Building a Nanobody Interface on a Bacterial Response Regulator, Edit by Edit

The surface covered here is a mostly greasy patch on two helices and the loops beside them, with a few polar and charged groups at its edges. It belongs to a bacterial response regulator, a protein that pairs a CheY-like receiver domain with a helix-turn-helix DNA-binding domain; the sequence shown may be only one of its domains. The binder is a nanobody, which reaches the target mainly through three loops, CDR1 to CDR3. Structures and binding outcomes alike are computed by a predictive model; none has been measured in the laboratory.

Target sequence: MDAWHLIWHDLQNWLHRKRLFAMDLEAYRALHLVAERQQRSPGEVASQLFEQAAQEQDAQAWTLRCWEHLSPRQKQITAHICRGDSNRQMALQLNISQTTVKSHVEIILRKFGVGNRVALRVLLSPWDLSAYL
Starting nanobody sequence: QVQLVETGGGLVQPGGSLRLSCTASGFTRRINVMTWYRQAPGKQRELVAVIATANGRSNYTDSVRGRFTISRDNTKNMVYLQMNSLKPEDTAVYYCNVNGNSSWGQGTQVTVSS

Folding the sequences together gives this model.
């Protein structure tokens, strides 16, 4: 009598933290190949991959929104930062003062939620901004 | 309210290794970048390493490139700094930071001396 309640409770606790879904055979085989190489269960690998992909998509969407809120001049300055140009180099190429460049850089860093230009370069490293140079 | 806790510092001999950890909590916004800084006595705080959370890309200041490795665990909001081939000039208080936040933790002391 109570043994069935204990089994049912254990099953419900186990299932409560998991959900089941179907996937096509090609995806199933690919998942298991990755899991075998990593010596992990397919469920652990699948959960990790989906969580990582969701986080990446959310971060990409947010980063694009930050970019869209930059002024045209700030987009140019962002491209120069990502190329590694100094404030002096930017000032010369854009024909503005170094003080003006510094002010824009501070605003850009704040808008992207980073503390320095090295961090901005890392954040935007997948982007090709050559059109704004 | 953001809270940052650095651990793993200590006293080591030159050529030794340490692994620093940083736990970040209290965020209401996405963590985009995690960064290690250091501050030696009488000097300004300087960048050591940075990692972007979404793409895993990282960069380092020249003086530590090839010796230090930044890594992260997205599921735990943790960042690590593996420090190898330590030199006396690496002696400093090490701080982590998230998104350039103005709040800082207590830091963790790293001392490299013979």
């Amino acid at each position: 009598m109570d043994a069935w309640h204990l089994i049912w409770h254990d099953l419900q606790n186990w299932l409560h933290r998991k959900r089941l879904f179907a996937m096509d055979l090609e995806a199933y085989r690919a998942l298991h190949l990755v899991a075998e190489r990593q010596q992990r269960s397919p469920g652990e690998v699948a959960s990790q991959l989906f969580e990582q992909a969701a986080q990446e998509q959310d971060a990409q969407a947010w980063t694009l929104r930050c970019w869209e809120h930059l002024s045209p001049r700030q987009k140019q300055i962002t491209a120069h930062i990502c190329r590694g140009d100094s404030n002096r180099q930017m000032a010369l190429q854009l024909n503005i003062s170094q003080t003006t460049v510094k002010s824009h850089v501070e605003i850009i860093l704040r808008k992207f939620g980073v503390g320095n230009r090295v961090a901005l370069r890392v954040l935007l490293s997948p982007w090709d901004l050559s059109a704004y140079l | 309210q953001v809270q940052l806790v650095e651990t793993g510092g200590g006293l080591v001999q030159p050529g030794g290794s340490l692994r620093l950890s940083c736990t970040a909590s209290g965020f209401t916004r996405r963590i985009n970048v995690m960064t290690w800084y250091r501050q030696a006595p009488g000097k300004q705080r300087e960048l050591v390493a940075v990692i972007a959370t979404a793409n895993g890309r990282s960069n380092y200041t020249d003086s530590v490139r090839g010796r230090f490795t930044i890594s992260r665990d997205n599921t735990k909001n943790m960042v690590y700094l593996q420090m190898n081939s330590l030199k006396p000039e690496d002696t400093a208080v090490y701080y982590c930071n998230v998104n350039g936040n103005s709040s800082w933790g207590q830091g963790t002391q790293v001392t490299v001396s013979s």

On the target, one helix offers Q55, E56, D58, A59 and W62. Another offers V118, A119, R121, V122 and L123, flanked by loop residues G113 to N116 and by S125 and P126. In the starting model, the binder's R30 and N32 lie on W62, V33 and V50 meet the valine-rich helix and its loop, and framework residue Y37 hydrogen-bonds to N116. Each mutant below is made from the baseline, meaning the best design so far, and compared with it.

Mutant 1 combines N55G and R57I in the binder's CDR2. In the baseline, both residues make only light contact with target residues V122, S125 and P126, and N55 also brushes L123. The pair is predicted to weaken binding sharply, so the baseline stays. The model finds no dependable placement, leaving no new contacts to read. Losing arginine's charge and asparagine's polar side chain may both matter, but this mutant cannot separate them.

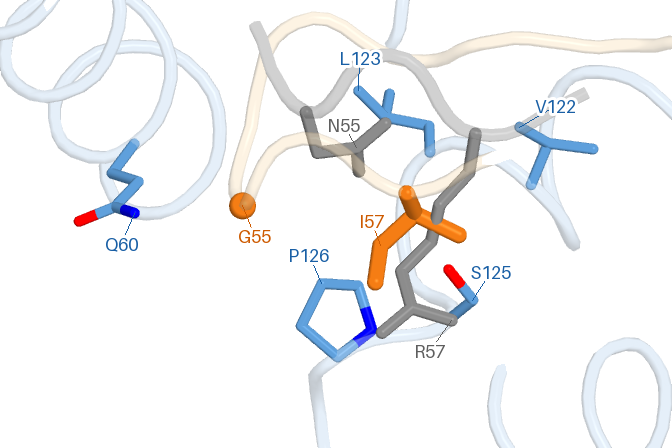
Close-up of N55G/R57I with target residues Q60, V122, L123, S125 and P126; the old side chains are gray, the new ones orange and the target blue. The close-ups each come from a single predicted structure, whose polar contacts are dashed; the text goes by what most predictions agree on, which may be fewer bonds.

Mutant 2 is S58N, also in CDR2, where the small serine lightly touches V122 of the target. This edit is predicted to weaken binding, and the baseline is kept. The new residue's position is not modelled reliably. Asparagine is larger than serine, so one possible reason is that this spot has little room for extra bulk.

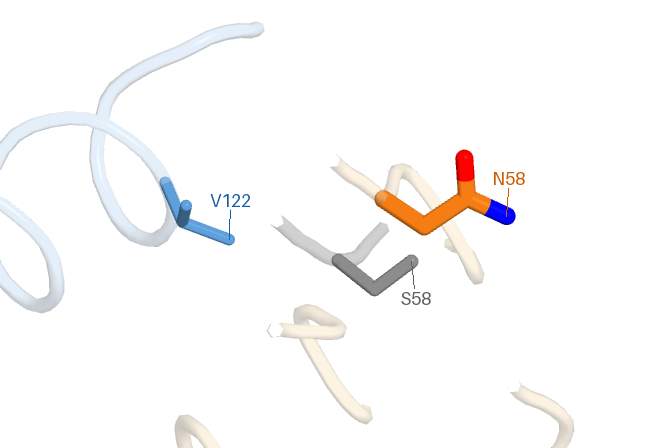
Close-up of S58N beside target residue V122.

Mutant 3 joins R30K in CDR1 to S58D in CDR2. The baseline R30 side chain hydrogen-bonds to the backbone of target residue D58 and lies against D58, A59 and W62, while S58 grazes V122. Binding is predicted to weaken greatly, and neither edit is kept. No trustworthy new contacts emerge. Lysine keeps the positive charge but not arginine's broad, flat end group, which may count here; the share due to S58D is unknown.

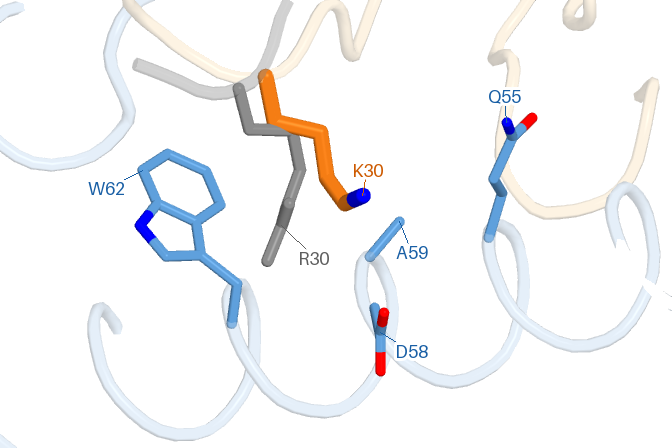
Close-up of R30K near target residues Q55, D58, A59 and W62.

Mutant 4 is V50L. V50 sits at the start of CDR2, against target residues A119 and V122. Leucine is just as greasy but larger, and the edit is predicted to weaken binding by a wide margin. The baseline is unchanged. With the pose unresolved, the best guess is that the added size fits poorly in a close-packed spot.

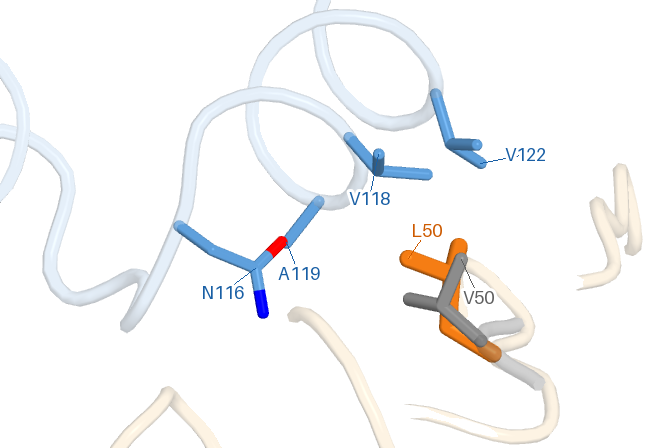
Close-up of V50L with target residues N116, V118, A119 and V122.

Mutant 5 is N59V, at the end of CDR2, where the baseline asparagine lies against target residue V118. Placing valine against valine is predicted to weaken binding, so N59 remains. The model gives no clear picture of the replacement. The loss of a polar side chain is a plausible cause, since greasy contact alone would seem to favor the edit.

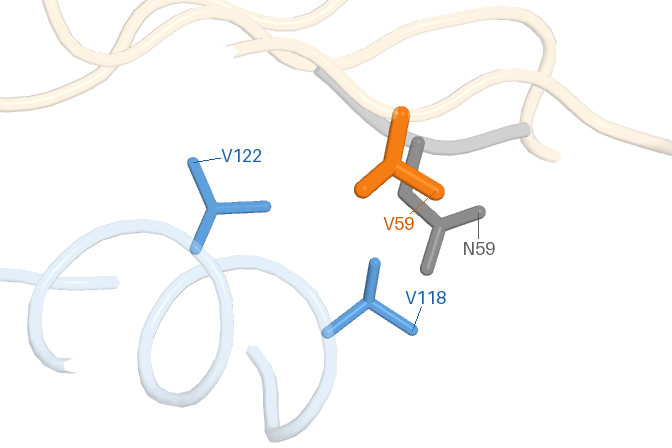
Close-up of N59V with target residues V118 and V122.

Mutant 6 is S58Y, which puts a large aromatic ring where serine only grazes target residue V122. It is predicted to weaken binding severely, and the baseline holds. No settled contacts are modelled for the tyrosine. As with S58N, excess size is a reasonable suspicion.

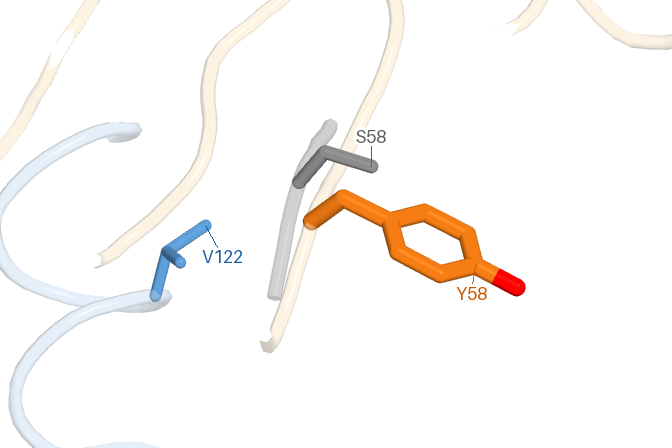
Close-up of S58Y beside target residue V122.

Mutant 7 pairs V50I with S58K. V50 rests on target residues A119 and V122, and S58 has its slight contact with V122. Together the edits are predicted to weaken binding heavily; the baseline carries on. The new side chains have no reliable placement. Both are larger than the ones they replace, which may be the problem, though the pair does not show which edit costs more.

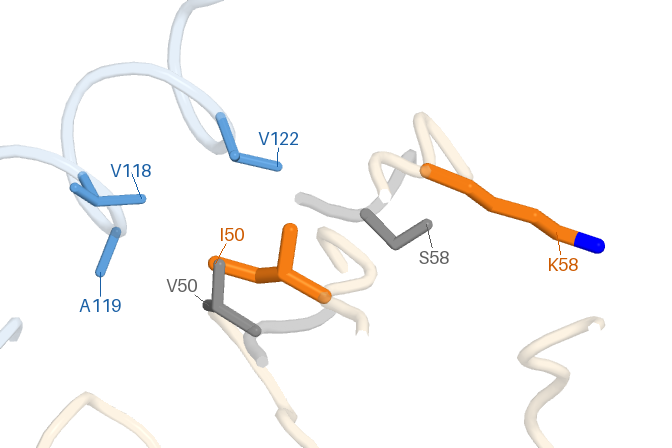
Close-up of V50I/S58K with target residues V118, A119 and V122.

Mutant 8 is G100D in CDR3. The baseline glycine lightly touches target loop residues G113, V114 and G115. Binding is predicted to stay about the same, so the edit is not adopted. Aspartate does settle against G115, but glycine offers no side chain to pair with its charge, which may be why the added contact brings no clear benefit.

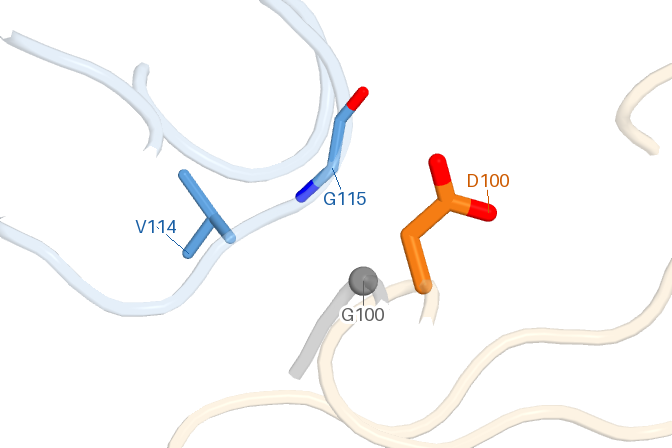
Close-up of G100D with target residues V114 and G115.

Mutant 9 is N99I, next door in CDR3. N99 makes slight contact with the same target loop, G113 to G115. The edit is predicted to weaken binding drastically, and N99 stays. Such light contacts do not explain so large a loss, and the new pose is uncertain. Isoleucine lacks asparagine's polar amide, which may be needed here.

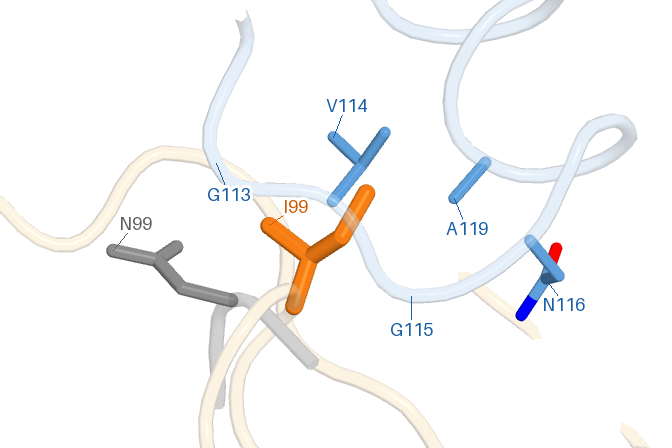
Close-up of N99I, laid onto the earlier design's pose, with target residues G113, V114, G115, N116 and A119.

Mutant 10 is N32Q in CDR1, where N32 rests on the target's W62. Predicted binding barely moves, and the baseline is retained. Glutamine still covers W62. Elsewhere, V50 gains contact with V118, while R30 loses A59 and A52 loses V122. The similar result fits the similar chemistry: both side chains end in an amide, and glutamine is only slightly longer.

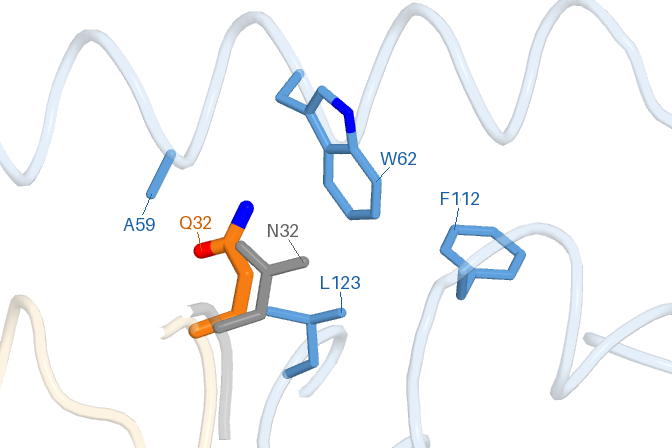
Close-up of N32Q with target residues A59, W62, F112 and L123.

Mutant 11 is A52I in CDR2. The baseline alanine is a small greasy contact on target residue V122. This edit is predicted to strengthen binding, and A52I joins the baseline. Isoleucine covers both V122 and L123, and N55 now rests on E56, although V50 loses its contact with V122. A larger greasy side chain on a greasy patch is the likely reason.

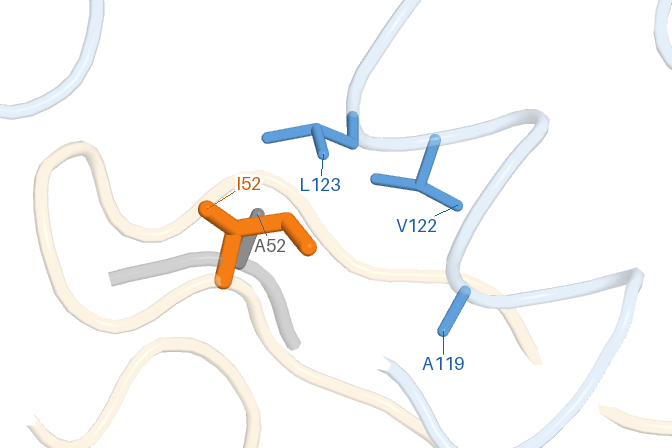
Close-up of A52I with target residues A119, V122 and L123.

Mutant 12 is R57T in CDR2. In the new baseline, the R57 side chain hydrogen-bonds to the backbone of target residue V122 and lies against P126. Threonine here is predicted to weaken binding very strongly, so R57 is kept. No new contacts can be trusted. Threonine is shorter and uncharged, so it probably cannot replace what arginine does.

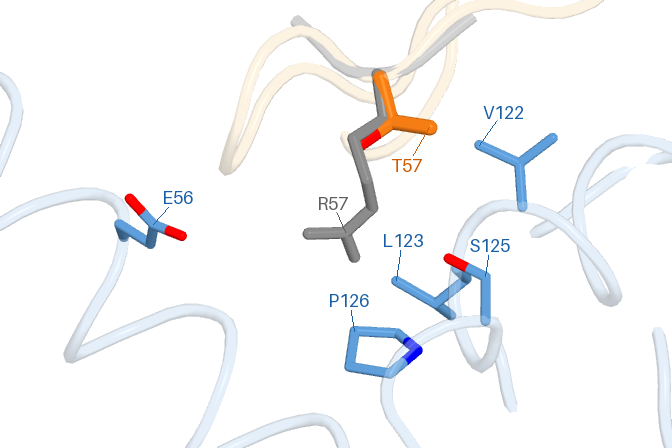
Close-up of R57T, laid onto the earlier design's pose, with target residues E56, V122, L123, S125 and P126.

Mutant 13 is A54Y, at the tip of CDR2. A54 has only passing contact with target residues Q52, Q55, E56 and A59. The edit is predicted to leave binding roughly where it was, and the baseline stands. Tyrosine does cover E56, A59 and L123, but N55 gives up its contact with E56. That trade may partly explain why the larger ring brings no clear gain.

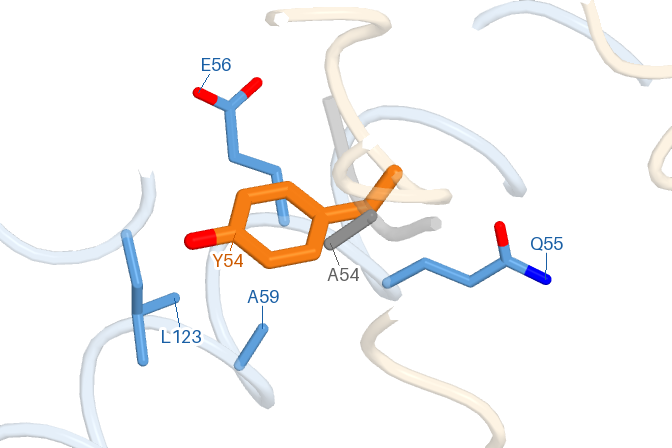
Close-up of A54Y with target residues Q55, E56, A59 and L123.

Mutant 14 is N59D. It returns to the end of CDR2, where N59 now touches target residues V118 and V122 only lightly. Aspartate is predicted to strengthen binding, and N59D enters the baseline. It lies more firmly on V118, while N55 loses E56. The negative charge may also suit nearby R121 of the target, though no salt bridge is modelled at this stage.

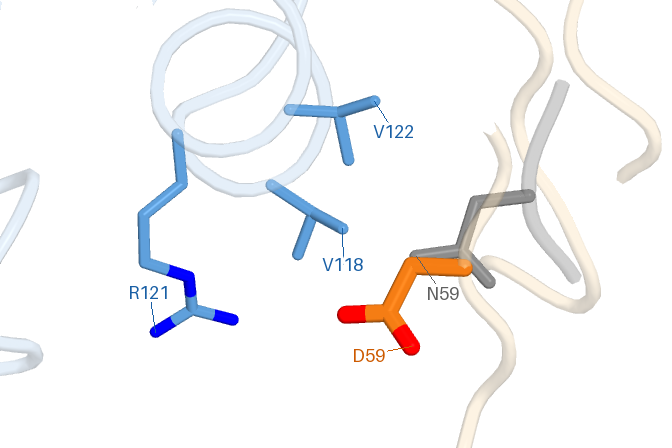
Close-up of N59D with target residues V118, R121 and V122.

Mutant 15 is N99L in CDR3, where asparagine still makes light contact with G113, V114 and G115 of the target. It is predicted to weaken binding profoundly, leaving the baseline as it was. The leucine's contacts are unresolved. It too lacks the amide, a possible cause.

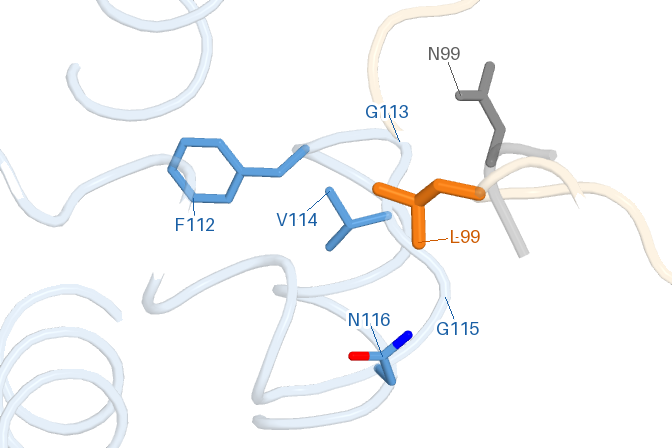
Close-up of N99L, laid onto the earlier design's pose, with target residues F112, G113, V114, G115 and N116.

Mutant 16 is N99T, which replaces the same lightly touching asparagine with a side chain that is smaller but still polar. Binding is predicted to weaken markedly again, and N99 is retained. The pose is unclear. Polarity alone seems insufficient, which keeps attention on the missing amide.

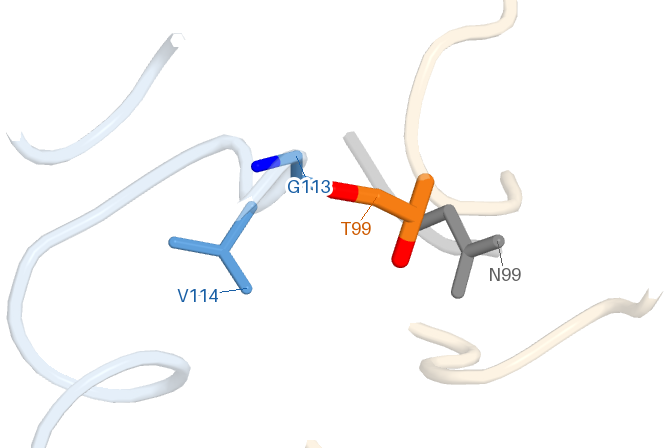
Close-up of N99T with target residues G113 and V114.

Mutant 17 is N99I once more, now with A52I and N59D in the baseline. N99 has the same faint contacts with G113, V114 and G115. The edit is still predicted to weaken binding by a large amount, so the baseline persists. Again no firm contacts appear, and the changed background does not make isoleucine a workable substitute for asparagine.

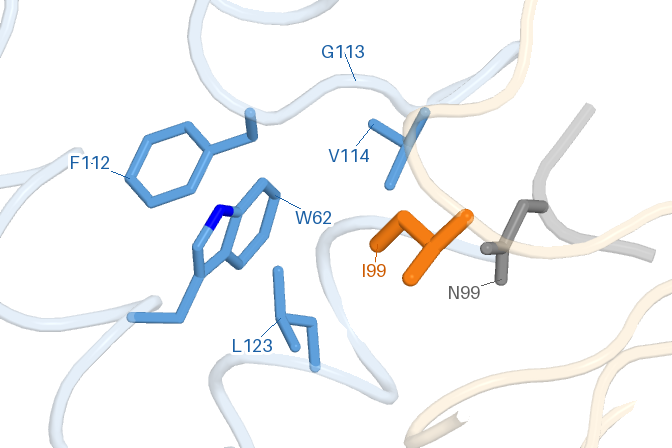
Close-up of N99I with target residues W62, F112, G113, V114 and L123.

Mutant 18 joins R29S and T35N, both in CDR1. R29 has no steady contact with the target, and T35 only skims N116. The pair is predicted to strengthen binding, and both edits are carried forward. N35 now hydrogen-bonds to N116, S29 still touches nothing steadily, and D59 forms a salt bridge with R121. The new polar contacts offer a likely reason, but the two edits were not tested apart.

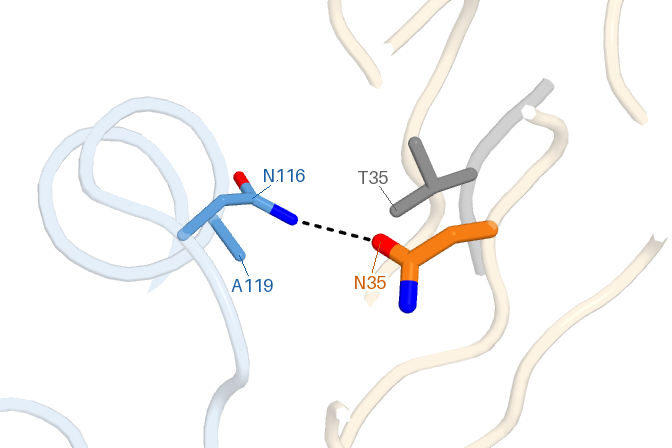
Close-up of T35N with target residues N116 and A119.

The best design overall is therefore the starting nanobody with R29S, T35N, A52I and N59D. It is predicted to bind far more strongly than the start, with moderate confidence in its modelled interface.

Final nanobody sequence: QVQLVETGGGLVQPGGSLRLSCTASGFTSRINVMNWYRQAPGKQRELVAVIITANGRSDYTDSVRGRFTISRDNTKNMVYLQMNSLKPEDTAVYYCNVNGNSSWGQGTQVTVSS

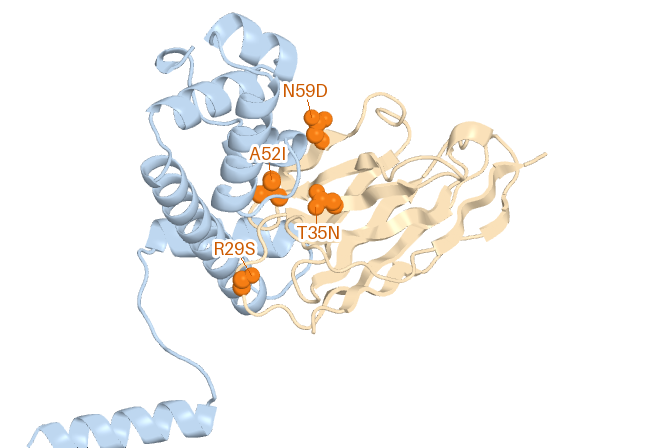
The whole final complex, with the target pale blue, the binder pale orange and the side chains that differ from the start shown as orange spheres.

What this target wants from a binder, as far as the predictions go, is a greasy center with well-placed polar contacts around it. At position 52, they favor a large greasy side chain over V122 and L123. Position 50 favors valine: leucine fails alone, and isoleucine fails alongside S58K. Position 59 favors aspartate, near V118 and R121, over asparagine or valine. Position 57 favors arginine, reaching the stretch from V122 to P126. Position 35 appears to suit asparagine facing N116, though that edit came with R29S.

Some positions call for restraint. Position 58 is best left as serine, since every larger replacement fails, two of them in combined mutants. Position 99 favors asparagine over isoleucine, leucine or threonine, for reasons its light contacts do not reveal. Arginine at position 30 is worth keeping, though its lysine swap was never tested alone. Position 32 accepts either amide side chain over W62, while the edits tried at 54 and 100 add contact without a clear predicted gain. More contact, then, is not by itself a sign of a better binder.